# A helical minibinder against the Sm domain of zebrafish Edc3

The starting design was an 81-residue minibinder that laid its third helix across the Sm domain of Enhancer of mRNA-decapping protein 3 (Edc3) from Danio rerio. All structures here were computed, and every effect on binding was judged from a predicted interface rather than measured.

Target sequence: MALDWVGNLVSIHCGPTLGVYQGEISSVDQTSQTISLRNPFHNGVKCTVPEVTFSAMDIKDLKILEIS

Starting binder: MSAREEFEELVSRIRALLKEMLSEIDDPKLKKEIRDKKKFFEERVKEVEKMEEAEIYKELPSFKLFRWGLKIIFEKWKRSQ

In silico complex, binder last:
Amino acid sequence: MALDWVGNLVSIHCGPTLGVYQGEISSVDQTSQTISLRNPFHNGVKCTVPEVTFSAMDIKDLKILEIS
Amino acid sequence: MSAREEFEELVSRIRALLKEMLSEIDDPKLKKEIRDKKKFFEERVKEVEKMEEAEIYKELPSFKLFRWGLKIIFEKWKRSQ
Repeated sequence: MALDWVGNLVSIHCGPTLGVYQGEISSVDQTSQTISLRNPFHNGVKCTVPEVTFSAMDIKDLKILEIS
Repeated sequence: MSAREEFEELVSRIRALLKEMLSEIDDPKLKKEIRDKKKFFEERVKEVEKMEEAEIYKELPSFKLFRWGLKIIFEKWKRSQ
């Protein structure tokens, strides 16, 4: 399924323990079932890493903040 | 909640979203794209519902990705109105 994910600013909700990440979708890998965010924020605080990757199984909800 | 129950709930949410999208979207090209995605989705549901719990569990992530992809399409359309 080819979907236009890349470039959108999103909020990824991982539940109460892991919290919420925000960032720009940099890739979606259907084979590994993962989503990556560049320039991520975690619970409102800028992360020190340039990119984070989430397994789709760990995502509770995904909200779109800004369409590119 | 079992993998089968989780799958059935996820399928129900996807069906509701597709129904809403096809009801609200008036762009003929986009509606055709959504109908094609719906056809593919329903074929996959038929294949997965026959599986055992362990195999259904392995399929859940692809359906979650499909649902979020639909949400992005719908949100892009809404904001362009």

At one end of that helix, binder Tyr57 and Pro61 rested against target Met57. In the middle, binder Leu65, Trp68 and Ile72 gathered around target Trp5. Farther along, binder Lys76 formed a salt bridge with target Asp4, and binder Arg79 hydrogen-bonded to the backbone of the target's last strand. Each mutant was built on, and compared with, the best design so far, called the reference.

## The patch around target Gln33

The predicted verdict on the binder's p.Pro61Phe mutant was equivalent binding. Proline had touched target Gln33 and Met57, whereas the larger ring reached target Val28, Gln30, Gln33, Ile35 and Ala56. The pose shifted, however, pulling binder Tyr57 off target Met57 and binder Leu65 off target Gln33 and Ile35. Gains and losses plausibly cancelled, and proline stayed.

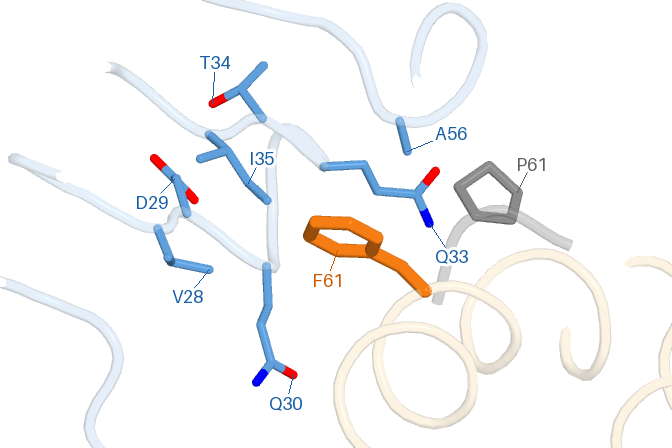
The p.Pro61Phe site, with the old side chain gray, the new one orange, and target residues including Val28, Gln33 and Ile35 blue. In every panel, a dashed line is a polar contact in that particular model; the discussion ignores those that don't recur across predictions.

The p.Pro61Thr substitution left the modelled hold on the target looser than the reference's. This mutant could not be placed reliably, so its contacts were unknown. A small polar side chain may have been a poor replacement for the proline ring against target Met57.

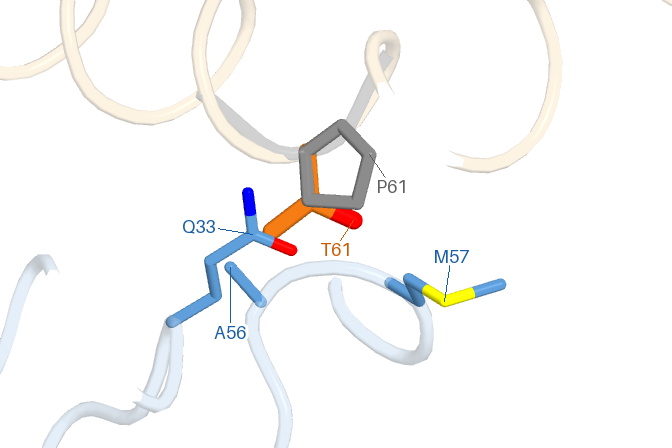
The p.Pro61Thr site beside target Gln33, Ala56 and Met57.

## Between target Trp5 and Gln33

With p.Ile72Thr, the binder was predicted to rank far below the reference. Isoleucine had nestled against target Trp5 and Ile64, and no dependable pose emerged without it. Threonine has the same branching but is smaller and carries a hydroxyl, which suggested that this spot needed nonpolar bulk.

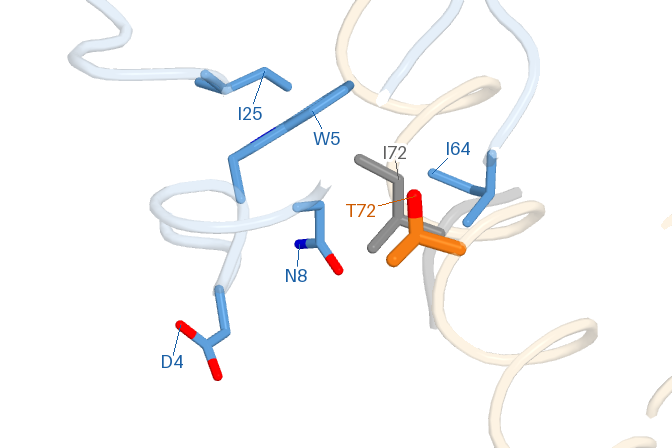
The p.Ile72Thr site near target Asp4, Trp5 and Ile64.

With p.Ile14Ala and p.Pro61Leu introduced, computed affinity fell. Binder Ile14, in the first helix, had made no steady target contact, and the mutant's placement was uncertain. Alanine might have loosened the binder's own fold, or leucine might have fitted poorly by target Gln33 and Met57. The pair could not distinguish these possibilities.

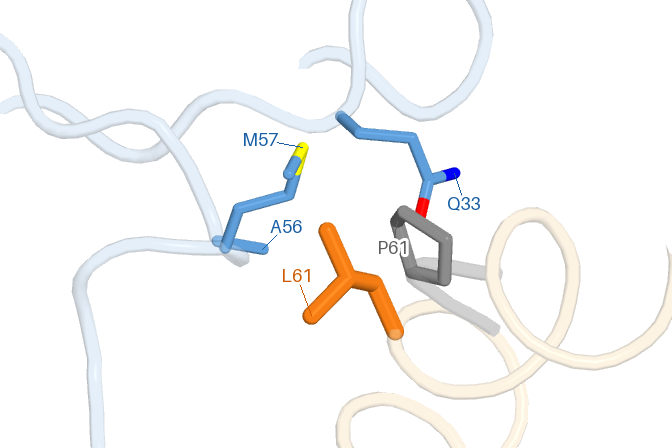
The p.Pro61Leu site with target Gln33, Ala56 and Met57.

The computed call for p.Ser62Ala with p.Ile72Leu was essentially no change. Binder residue 62 remained marginal, while Leu72 kept isoleucine's partners, target Trp5 and Ile64, and added target Leu3 and Leu62. Binder Lys64 gained packing against target Ala56 and Met57, but binder Trp68 lost target Trp5. This looked like an even trade, and the reference stood.

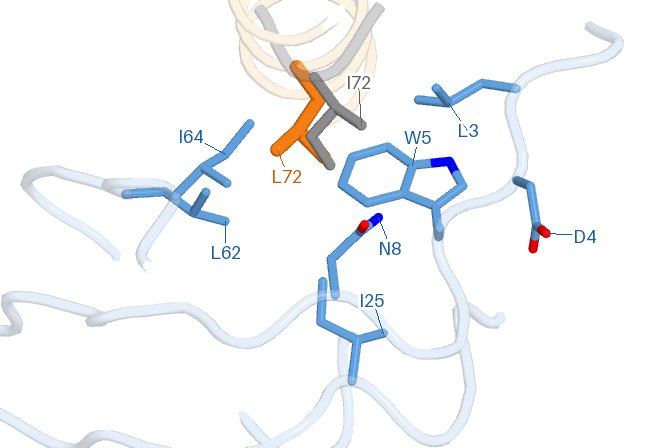
The p.Ile72Leu site among target Leu3, Trp5, Leu62 and Ile64.

As for p.Ser62Leu, the mutant was expected to bind about as well as before. Serine had only grazed target Met1 and Gln33, and leucine settled properly against Gln33. Covering a polar side chain perhaps offered little, and binder Glu75 meanwhile lost target Ile64. The substitution was not kept.

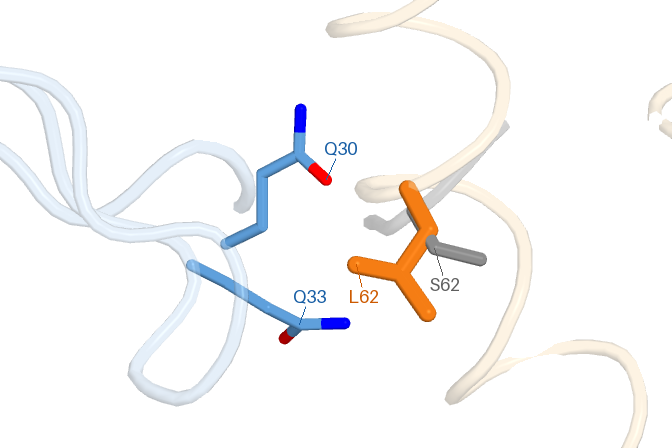
The p.Ser62Leu site next to target Gln30 and Gln33.

## Target Trp5 and the last strand

For p.Gly69Met with p.Glu75Met, the predicted verdict was a greatly improved binder. Glycine had scarcely reached target Leu3 and Trp5, and methionine now lay against both. Binder Met75 kept glutamate's contact with target Ile64 and added Ile67. Elsewhere, binder Lys64 gained a hydrogen bond to the backbone of target Ile59, and binder Arg67 a salt bridge with target Asp61. Better nonpolar coverage probably helped, though neither substitution could be credited alone. This mutant became the reference.

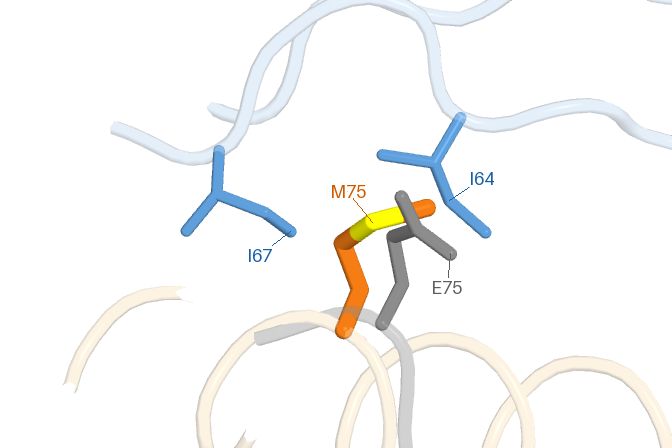
The p.Glu75Met site with target Ile64 and Ile67.

Together, p.Ser62Ala and p.Met75Ala left the modelled hold tighter, and both were carried forward. Binder Ala62 still just brushed target Gln33, and Ala75 still met target Ile64 and Ile67. Binder Lys76 gained packing against target Asp4, while binder Lys71 lost target Ile64. These small shifts did not explain the gain, but a long side chain at position 75 appeared dispensable.

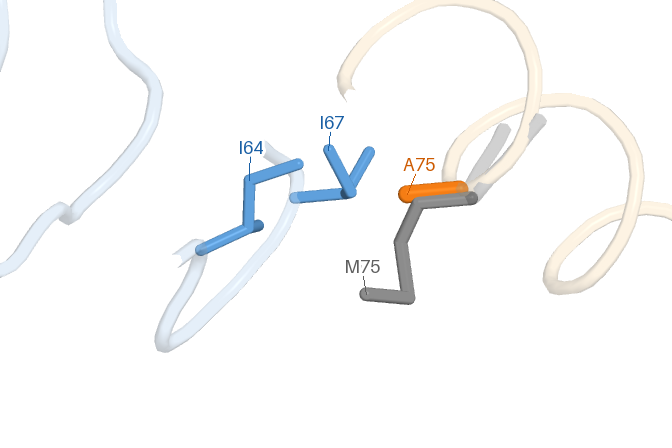
The p.Met75Ala site facing target Ile64 and Ile67.

## The stretch from target Met57 to Asp61

With p.Pro61Gln and p.Lys71Val, predicted binding ranked far below the reference, and no trustworthy pose was found. The pair removed both the proline beside target Met57 and a lysine that had formed a salt bridge with target Asp61 and a hydrogen bond to the backbone of target Leu62. Glutamine recalled the unfavorable polar threonine at position 61, but valine, a weak helix former, could also have contributed.

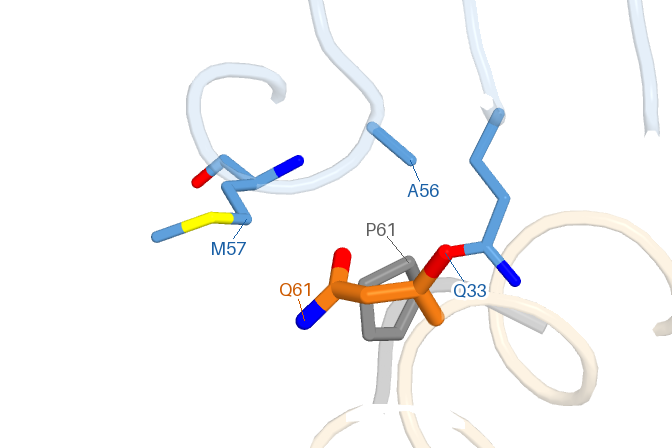
The p.Pro61Gln site by target Gln33, Ala56 and Met57.

With p.Tyr57His introduced, computed affinity held about steady. Histidine leaned on target Met57 as tyrosine had, suggesting that either ring would serve. Binder Lys64 lost a hydrogen bond to that methionine's backbone, and binder Trp68 lost target Ala56, at no evident cost. Tyrosine was retained.

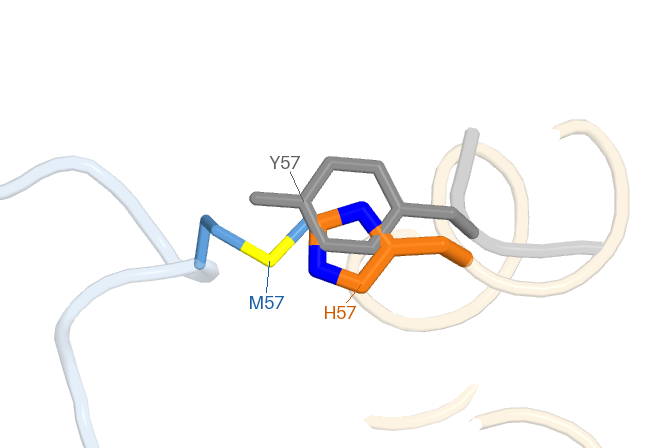
The p.Tyr57His site against target Met57.

The computed call for p.Lys64Ile with p.Ile73Leu was a large loss, and the binder's position became uncertain. Binder Lys64 had hydrogen-bonded to the backbone of target Met57 and Ile59, which an isoleucine side chain cannot do. Binder Ile73 had only skimmed target Met1. Losing lysine therefore seemed the likelier cause, although it was not tested alone.

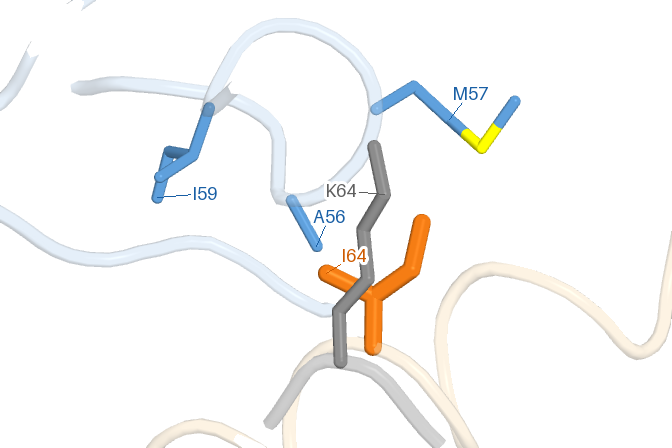
The p.Lys64Ile site near target Ala56, Met57 and Ile59.

## Target Asp4 and the central surface

As for p.Met69His with p.Ala75Glu, the mutant was predicted to bind slightly better, and it became the reference. Histidine preserved methionine's contact with target Trp5, reached target Met1 and Asp4, and hydrogen-bonded to the aspartate. A polar ring plausibly suited this border between aromatic and acidic surfaces, though its effect was not isolated. Binder position 75, glutamate again, kept target Ile64 and Ile67.

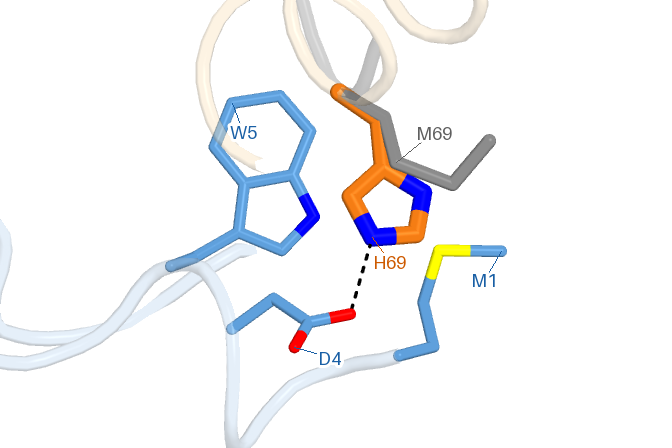
The p.Met69His site with target Met1, Asp4 and Trp5.

The predicted verdict on p.Leu65Asp with p.Lys76Arg was a severely impaired binder, with no reliable placement. Binder Leu65 had sat among target Gln33, Ile35 and Ala56, where burying a carboxylate would probably be costly. Arginine preserved the charge that binder Lys76 had offered target Asp4, so it seemed the milder change, but it could not be cleared.

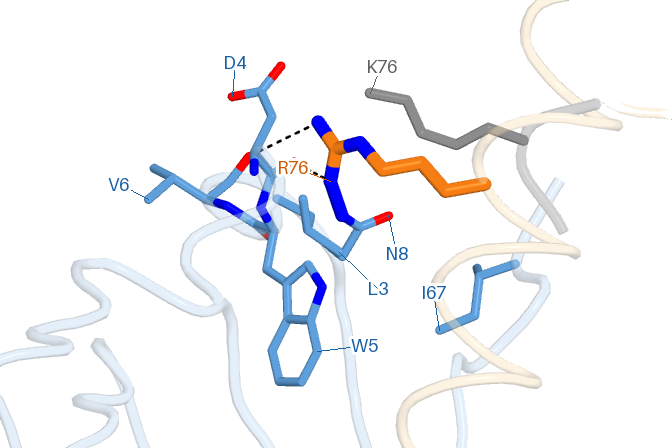
The p.Lys76Arg site near target Leu3, Asp4 and Ile67.

## Around target Leu62 and Ile64

On its own, p.Lys71Glu left the modelled hold tighter, and it was kept. Lysine's salt bridge with target Asp61 and hydrogen bond to the backbone of target Leu62 disappeared, and glutamate made only glancing contact with target Leu62 and Ile64. Binder Trp68 also lost target Ile35 and Ala56. The contacts did not account for this gain. One untested possibility was that glutamate steadied the helix by pairing with binder Arg67, a turn away.

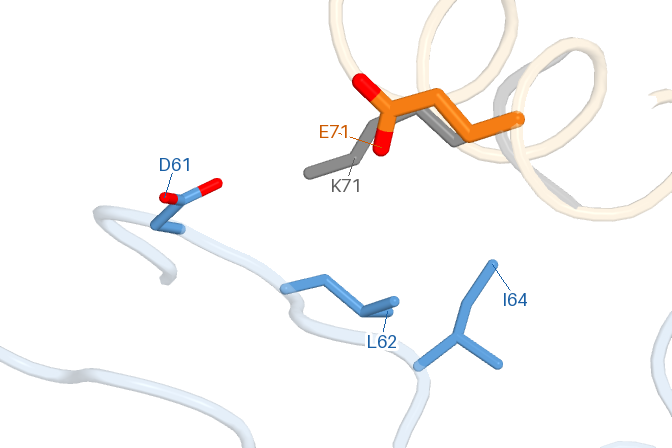
The p.Lys71Glu site beside target Asp61, Leu62 and Ile64.

With p.Ile72Leu, now alone, predicted binding ranked below the reference. Leucine met target Asp4, Trp5 and Ile64 just as isoleucine had. Although binder Lys64 and Arg79 gained backbone hydrogen bonds, binder Leu65 lost target Trp5, binder His69 lost packing against target Asp4, and binder Lys76 lost its bond to the backbone of target Leu3. Since leucine had been tolerated earlier alongside p.Ser62Ala, its fit probably depended on its neighbors.

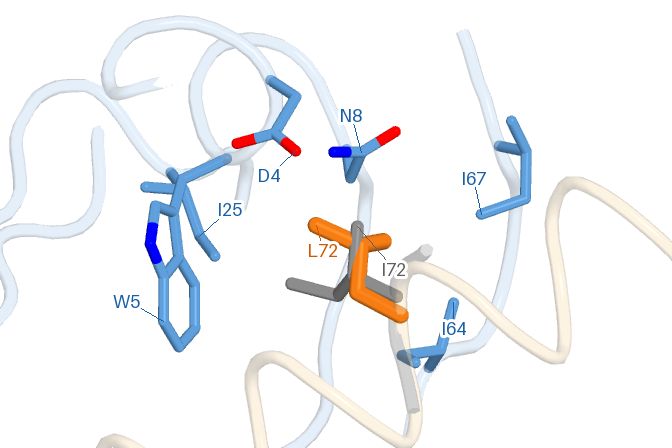
The p.Ile72Leu site among target Asp4, Trp5, Ile64 and Ile67.

## The whole interface

The best design overall was the reference that emerged from p.Lys71Glu. It differed from the start by p.Ser62Ala, p.Gly69His and p.Lys71Glu, and it was predicted to bind far better, with a confidently modelled interface.

Final binder: MSAREEFEELVSRIRALLKEMLSEIDDPKLKKEIRDKKKFFEERVKEVEKMEEAEIYKELPAFKLFRWHLEIIFEKWKRSQ

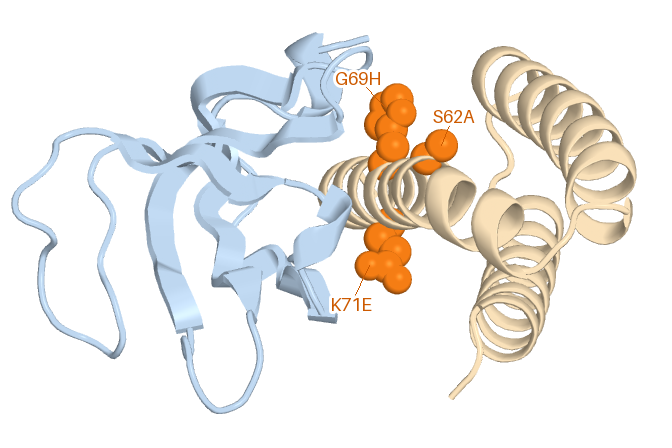
The final complex, with the target pale blue, the binder pale orange, and side chains that differ from the start as orange spheres.

The predictions favored a helix with a nonpolar center: binder Leu65, Trp68 and Ile72 around target Trp5, with histidine or methionine filling position 69. Polar contacts flanked it. Binder Lys64, Lys76 and Arg79 reached the target's backbone, binder Arg67 paired with target Asp61, and binder His69 bonded to target Asp4. Position 61 did best with proline or phenylalanine, position 71 preferred glutamate to lysine, and positions 57, 62 and 75 were permissive.

The predictions disfavored threonine at binder positions 61 and 72, and even leucine at 72 in the final setting. With less certainty, because the substitutions came in pairs, they also argued against leucine or glutamine at 61, an acid at 65, and a nonpolar replacement for Lys64.